# Substitutions in a nanobody modelled against a Knr4/Smi1-like protein

The starting design was a 119-residue nanobody, modelled with its three CDRs and part of its framework against a Knr4/Smi1-like domain-containing protein from an Actinomycetota bacterium. All structures and binding effects here are computed predictions, not experimental findings.

Target sequence: MLASSARSGQSARVSDESVEQALSICEGHANGHYAGPRSELIPAAEAALGFSFPPSYRQFIERLGAGSIGSFEVYGLTGQPFTGVVPDAVGRTLHDRNGPSRLPHTMLIIGSDGMGGDYVLDVSKGAEPPVEVWEGGRSVPGQQLERVGVSFGSWLLENVRIQART

Starting nanobody: EVQLQESGGGLVQAGGSLRLSCAASGRTSSIRAMGWFRQAPGKEREFVAEIEWGRGYTYYADSVKGRFTISRDNAKNTVYLQMNSLKPEDTAVYYCAANVRFRIDELYWGQGTQVTVSS

Numbering runs sequentially along each chain, without an antibody scheme. The target's Phe82 sat among the binder's Ala33, Phe37, Phe47, Glu50, Asn99 and Leu107. CDR1 reached the target's Glu73, Val86 and Pro87, while CDR2 lay across Val85 and Val86 toward the helix carrying Arg92, His95 and Asp96. CDR3 covered the target strands around His33, Tyr34 and Ser68.

## CDR1, CDR2 and the surface around target Phe82

Step 1 tried Arg32Glu in CDR1 with Glu50Val in CDR2; binding to the target rose, per the model. Arg32 had formed a salt bridge with the target's Glu73 and rested against Val86 and Pro87. Glu32 kept only the Val86 contact and put a like charge near Glu73, which looks unfavorable. Val50 stayed against the target's Phe82 but lacked Glu50's hydrogen bond to the Thr83 backbone. Removing a carboxylate from a greasy patch may have outweighed these losses, though neither substitution was tested alone. Both were carried forward.

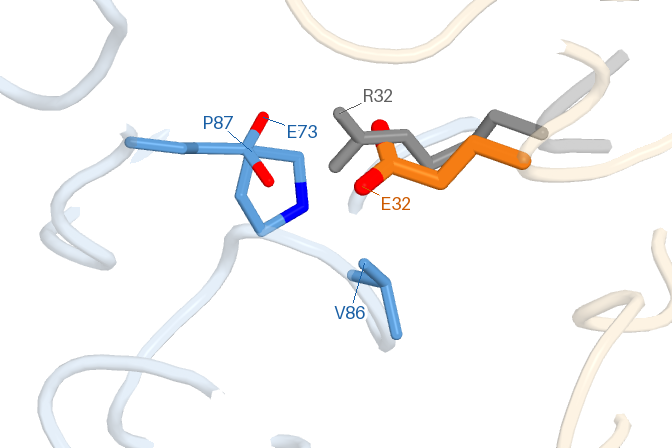
Arg32Glu beside target Glu73, Val86 and Pro87, with the old side chain gray, the new one orange and target residues blue. The close-ups each come from a single predicted structure, whose polar contacts are dashed; some don't hold up in repeat predictions, and the text doesn't count them.

In step 2, predicted affinity following Ile104Phe in CDR3 increased relative to the running best. Ile104 had touched the target's His33, Tyr34, Ala35, Ala66 and Pro87. The phenyl ring kept Tyr34, Ala35 and Pro87 and exchanged the others for Gly67 and Thr83. A broader, flat hydrophobic group probably filled this space better, and Phe104 was kept.

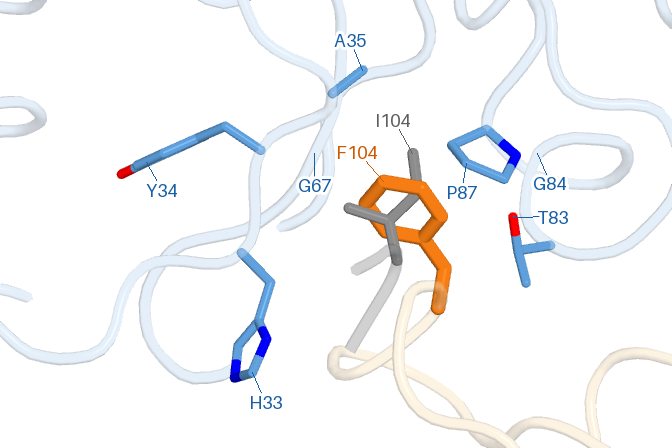
Ile104Phe among target His33, Tyr34, Ala35, Gly67, Thr83 and Pro87.

With Glu52Arg and Tyr59Met in CDR2, the step 3 binder likely ranked far below the running best. Glu52 had only grazed the target's Val86, while Tyr59 had lain against Val85 and His95 and hydrogen-bonded to the latter. The variant could not be placed reliably, so its contacts are unknown. Another positive charge near the target's Arg92 is a possible cause, but the two substitutions cannot be separated.

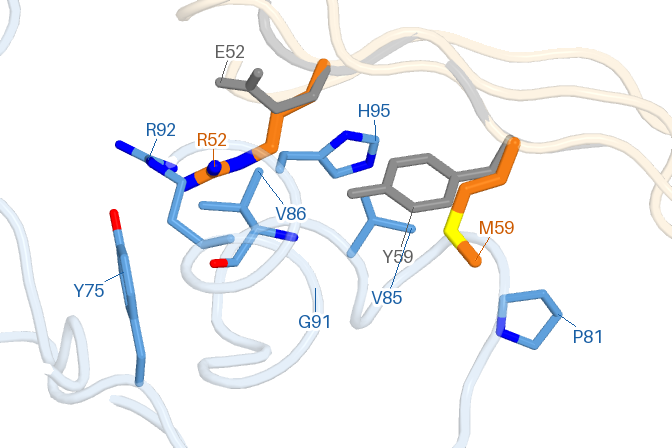
Glu52Arg and Tyr59Met laid onto the earlier pose, near target Val85, Val86, Arg92 and His95.

Step 4 tried Asn99Phe in CDR3; predicted binding dropped sharply. Asn99 had made light contact with the target's Phe82 and Thr83, and the variant had no dependable binding arrangement. An aromatic neighbor might seem to suit Phe82, but other binder side chains already surrounded it, and there may have been no room for another ring.

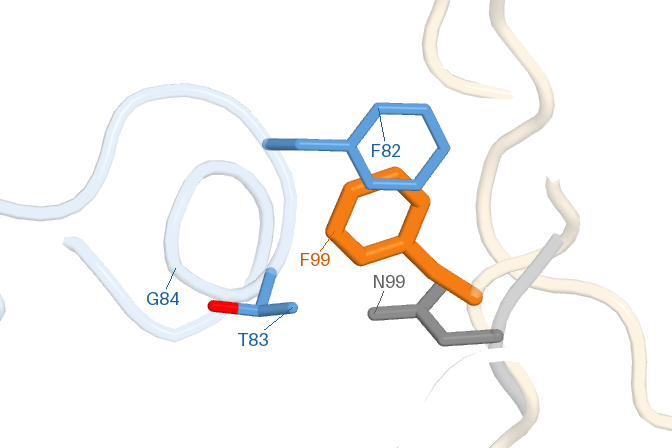
Asn99Phe laid onto the earlier pose, beside target Phe82, Thr83 and Gly84.

## CDR3 along the target's strands

In step 5, computed affinity following Phe102Leu decreased against the running best. Phe102 had hydrogen-bonded through its backbone to the target's Ser68, and lay against Ser68, Ser71 and Glu73. Leucine preserved the hydrogen bond but covered only Ser71. The binder's Asp105 also lost hold of the target's His33, although Arg55 gained a bond to the target's Gly116 backbone. The ring's breadth seemed to matter even on this polar surface.

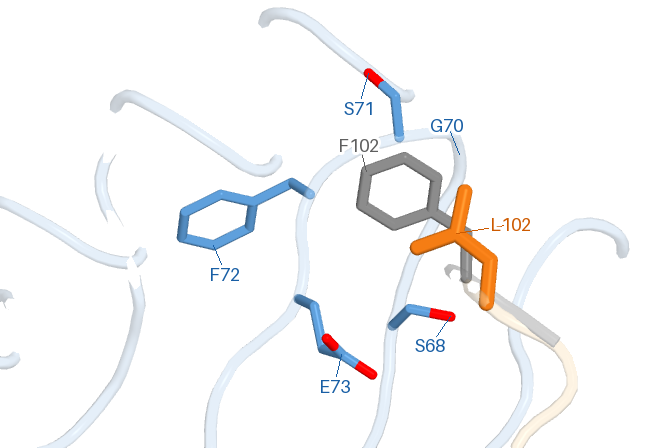
Phe102Leu beside target Ser68, Ser71 and Glu73.

With Phe104Gly in step 6, the binder likely ranked far below the running best. Where the ring had sat among the target's Tyr34, Ala35, Gly67, Thr83 and Pro87, glycine made only glancing contacts. The binder's Asp105 left the target's His33 for Ala35 and Thr83. Losing the side chain presumably emptied the space and loosened the loop.

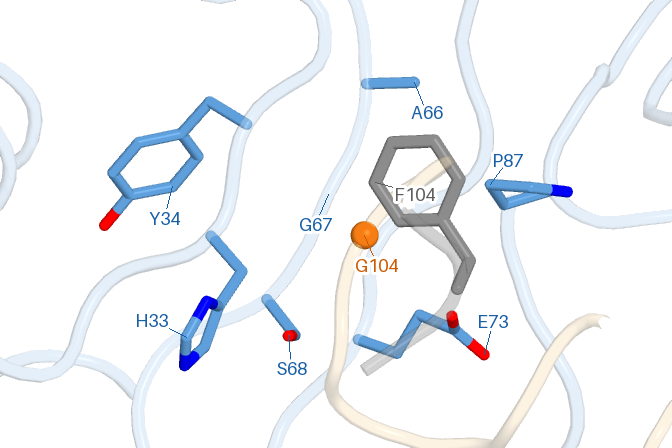
Phe104Gly near target His33, Tyr34, Gly67, Ser68 and Pro87.

Step 7 tried Arg103Trp; binding dropped, per the model. Arg103 had both touched and hydrogen-bonded to the target's His33, whereas tryptophan found no lasting partner. The whole binder shifted, pulling Glu32 away from the target's Glu73 and Val86. The bulky indole seemed a poor replacement for a flexible polar group at this edge.

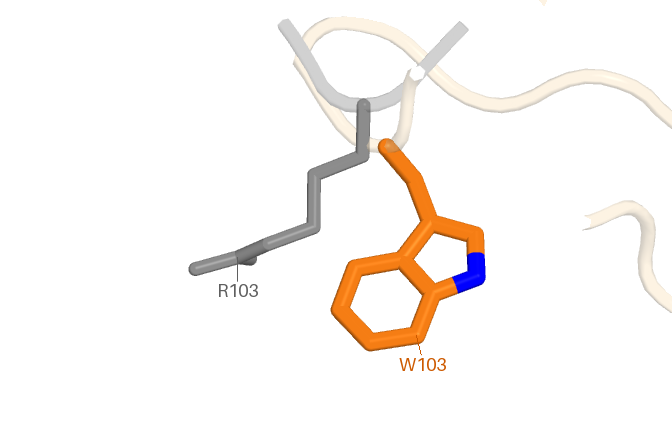
Arg103Trp, with the old binder laid onto the new pose and no target residue close enough to draw.

## The CDR2 flank and the CDR3 edge

In step 8, modelled affinity following Tyr59Asn increased over the running best. The binder gave up tyrosine's contacts with the target's Val85 and His95, including the His95 hydrogen bond, and asparagine bonded to the Pro81 backbone instead. The binder's Val50 and Glu52 both gained contact with Val85, suggesting that a smaller residue let CDR2 settle more closely. Asn59 was carried forward.

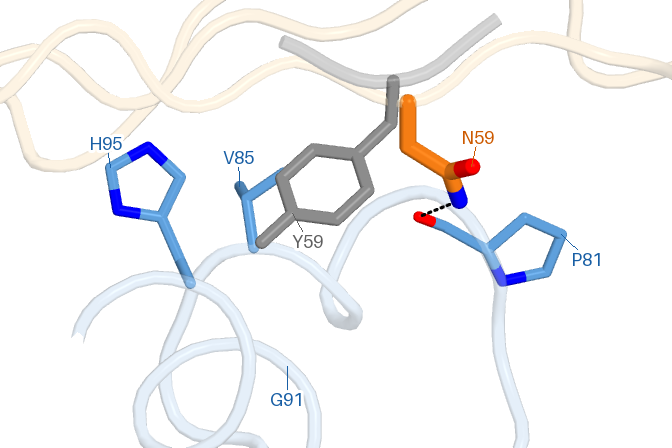
Tyr59Asn among target Pro81, Val85, Gly91 and His95.

With Phe102Leu, now on the Asn59 background, the step 9 binder likely ranked below the running best. Leucine retained the backbone bond and the contacts with the target's Ser68 and Ser71, but missed Glu73, as in step 5. The binder's Arg55 also lost its salt bridge to Asp96, and Asp105 and Glu106 drew back from the target's His33. Reduced coverage again seemed the likely cost.

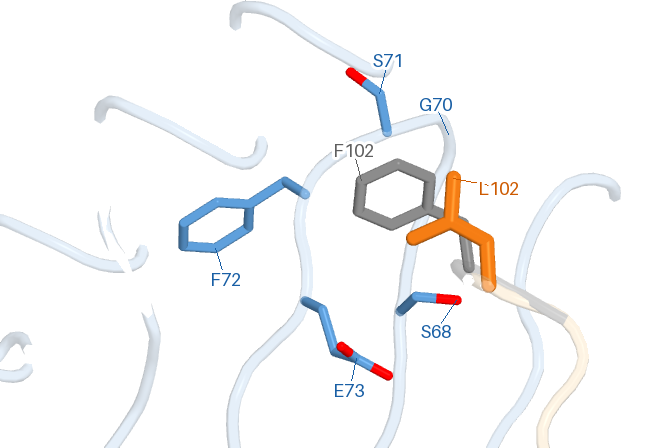
Phe102Leu next to target Ser68, Gly70, Ser71 and Glu73.

Step 10 tried Glu52Ile; predicted binding fell steeply. Glu52 had rested against the target's Val85 and Val86, which might appear to invite a hydrophobic residue, yet isoleucine scarcely reached them. Its branched shape may have fitted badly, or the negative charge may have been useful near the target's Arg92 and the binder's own Arg55. The charge explanation would also fit step 3.

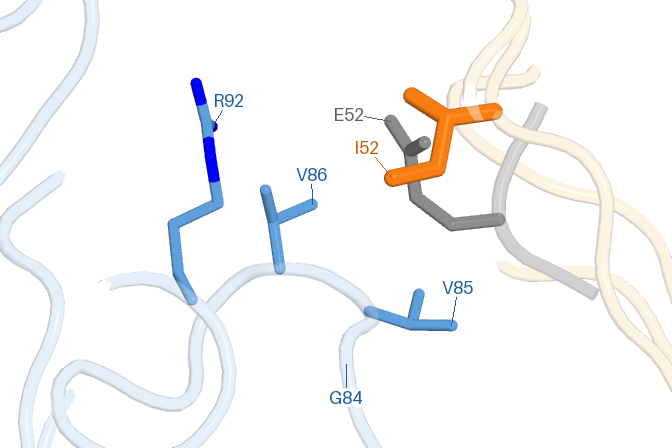
Glu52Ile near target Val85, Val86 and Arg92.

In step 11, predicted affinity following Tyr57Gln was maintained at about the level of the running best. Tyr57 had lain against the target's Val85, Arg92 and His95 and hydrogen-bonded to Asp96. Glutamine kept Val85 and His95 and bonded to the Gly91 backbone, while the binder's Glu52 gained a salt bridge with Arg92. The new polar contacts may have offset the lost ones. With no clear gain, Tyr57 stayed.

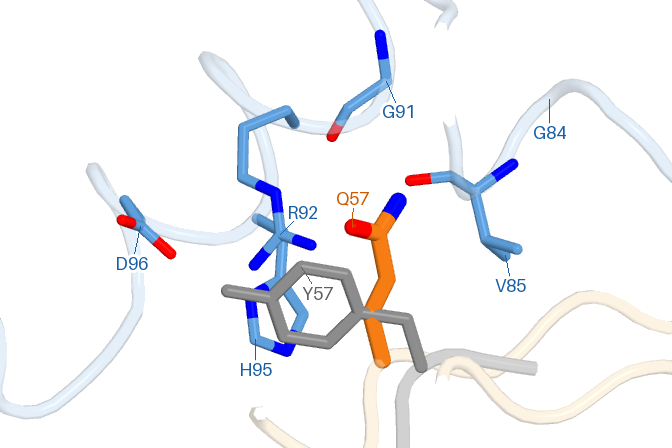
Tyr57Gln beside target Val85, Gly91, Arg92, His95 and Asp96.

With Phe102Ser in step 12, the binder likely ranked far below the running best. The ring's coverage of the target's Ser68, Ser71 and Glu73 and the backbone hydrogen bond gave way to faint contacts with His33, Ser68 and Gly70. The binder's Arg103 lost its bond to His33, and a new salt bridge from Arg101 to the target's Glu73 did not make up the difference. The order of phenylalanine, leucine and then serine suggested that size mattered more here than matching the surface's polarity.

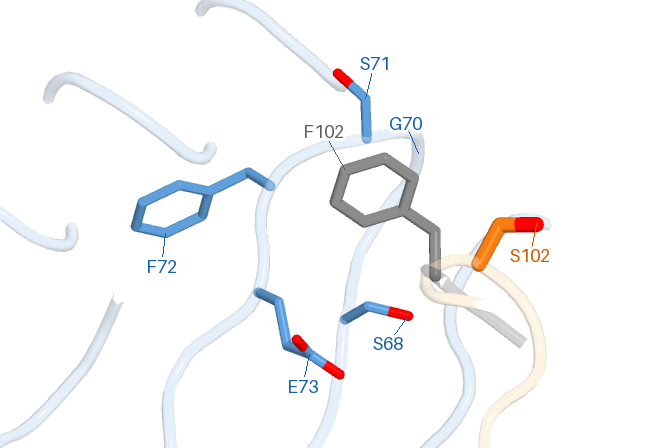
Phe102Ser beside target Ser68, Gly70, Ser71 and Glu73.

Step 13 tried Asn59Ser; binding held about steady, per the model. Serine lost the hydrogen bond to the target's Pro81 backbone and only brushed Val85. That bond therefore looked dispensable, and the gain in step 8 probably owed more to removing tyrosine's bulk. Asn59 was retained.

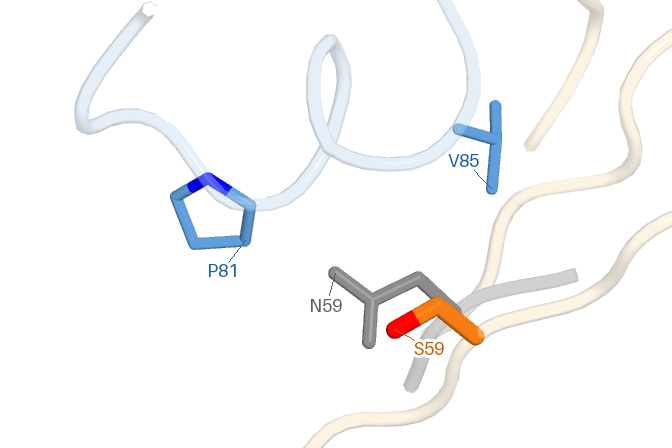
Asn59Ser near target Pro81 and Val85.

In step 14, computed affinity following Arg103His was essentially unchanged from the running best. Like arginine, histidine touched and hydrogen-bonded to the target's His33. Set beside the tryptophan result, this suggested that keeping the contact mattered more than a full positive charge. Arg103 stayed.

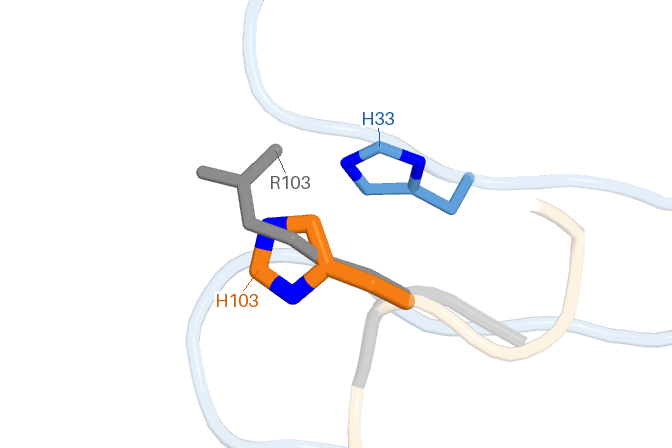
Arg103His beside target His33.

## The surface around target Val86 and Pro87

With Glu32Arg and Val50Glu, which reversed step 1, the step 15 binder likely ranked far below the running best. Arg32 recovered its salt bridge with the target's Glu73 and its contact with Pro87. Glu50 stayed against Phe82 and bonded to the Thr83 and Gly84 backbone, but lacked valine's contact with Val85. The binder's Asn59 also lost its bond to Pro81. The restored polar interactions may not have paid for burying a carboxylate, although the two positions again changed together.

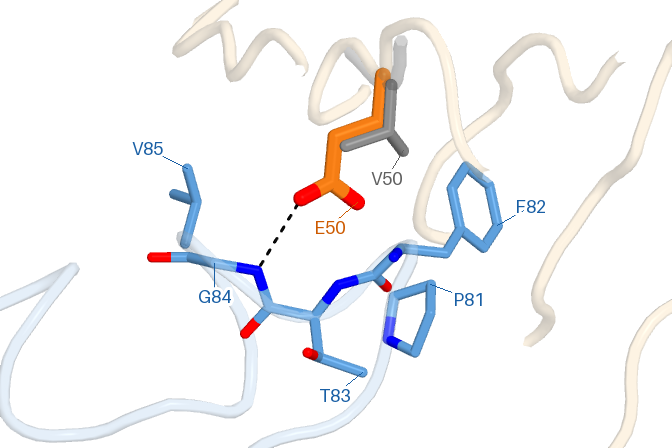
Val50Glu beside target Pro81, Phe82, Thr83, Gly84 and Val85.

Step 16 tried Glu32Tyr with Phe104Leu; modelled binding dropped by a large margin. Tyr32 replaced the like-charge pairing with a hydrogen bond to the target's Glu73 and added contact with Pro87. Leu104 kept the target's Tyr34, Ala35 and Pro87 and made a backbone bond to Gln80, but lost Gly67 and Thr83. The binder shifted, breaking Phe102's bond to the target's Ser68. A weaker fit at position 104 would agree with steps 2 and 6, but Tyr32 could also have been responsible.

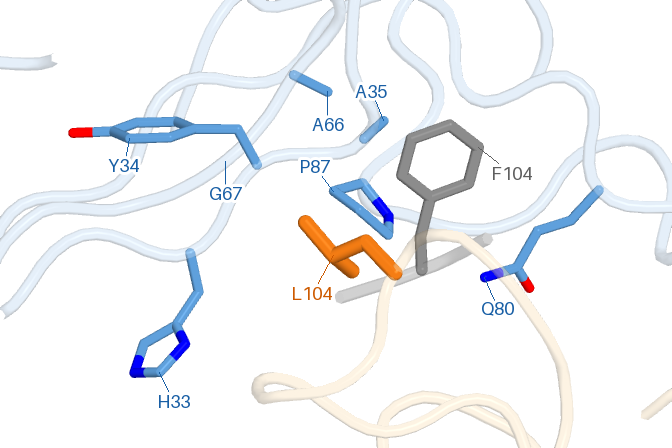
Phe104Leu, with the old binder laid onto the new pose, near target Tyr34, Ala35, Gly67, Gln80 and Pro87.

In step 17, predicted affinity following Phe104Trp and Asp105Asn decreased relative to the running best. Tryptophan kept phenylalanine's contacts, reached the target's Thr78 and hydrogen-bonded to the His33 backbone. Asn105 bonded to the target's Tyr34 backbone in place of Asp105's interaction with His33. Elsewhere, the binder's Ala33, Tyr57 and Glu106 lost contact with Phe82, Val85 and His33, respectively. The larger ring may have displaced the binder slightly, or the aspartate may have been missed; this pair could not distinguish the two.

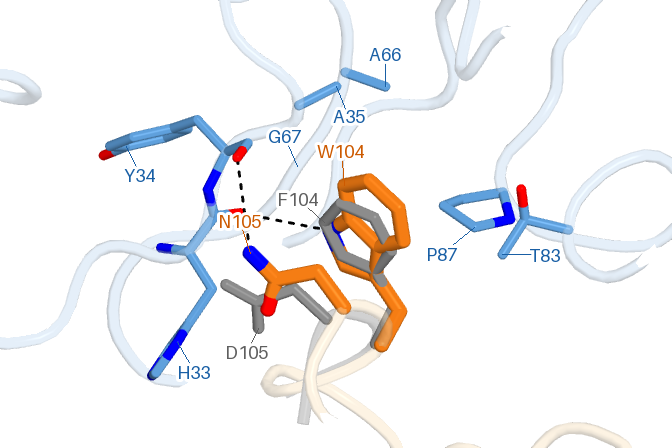
Phe104Trp and Asp105Asn near target His33, Tyr34, Ala35, Thr83 and Pro87.

## The whole interface

The best design overall came from step 8 and carried Arg32Glu, Glu50Val, Tyr59Asn and Ile104Phe. It was predicted to bind far better than the start, with a confidently modelled interface.

Final nanobody: EVQLQESGGGLVQAGGSLRLSCAASGRTSSIEAMGWFRQAPGKEREFVAVIEWGRGYTNYADSVKGRFTISRDNAKNTVYLQMNSLKPEDTAVYYCAANVRFRFDELYWGQGTQVTVSS

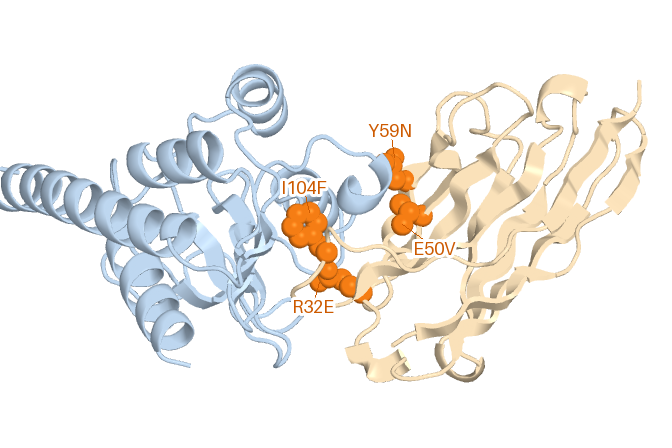
The final complex, with the target pale blue, the binder pale orange and side chains that differ from the start as orange spheres.

The predictions favored a mostly hydrophobic cradle for the target's Phe82, including the binder's Ala33, Phe37, Phe47, Val50 and Leu107, with a compact residue at 99. Val50 was favored together with Glu32, so neither has separate support. In CDR3, phenylalanine was preferred both at 104, against the target's Tyr34, Ala35 and Pro87, and at 102, across Ser68, Ser71 and Glu73.

Around the edges, the predictions favored arginine or histidine at 103 to engage the target's His33. In CDR2 they favored glutamate at 52, tyrosine or glutamine at 57, and a small polar residue at 59.

They argued against shrinking either CDR3 phenylalanine, putting phenylalanine at 99 or tryptophan at 103, swapping Glu52 for isoleucine, and restoring the Arg32 and Glu50 pair. Against this target, close fit appeared to be a better guide to predicted binding than an added salt bridge or hydrogen bond.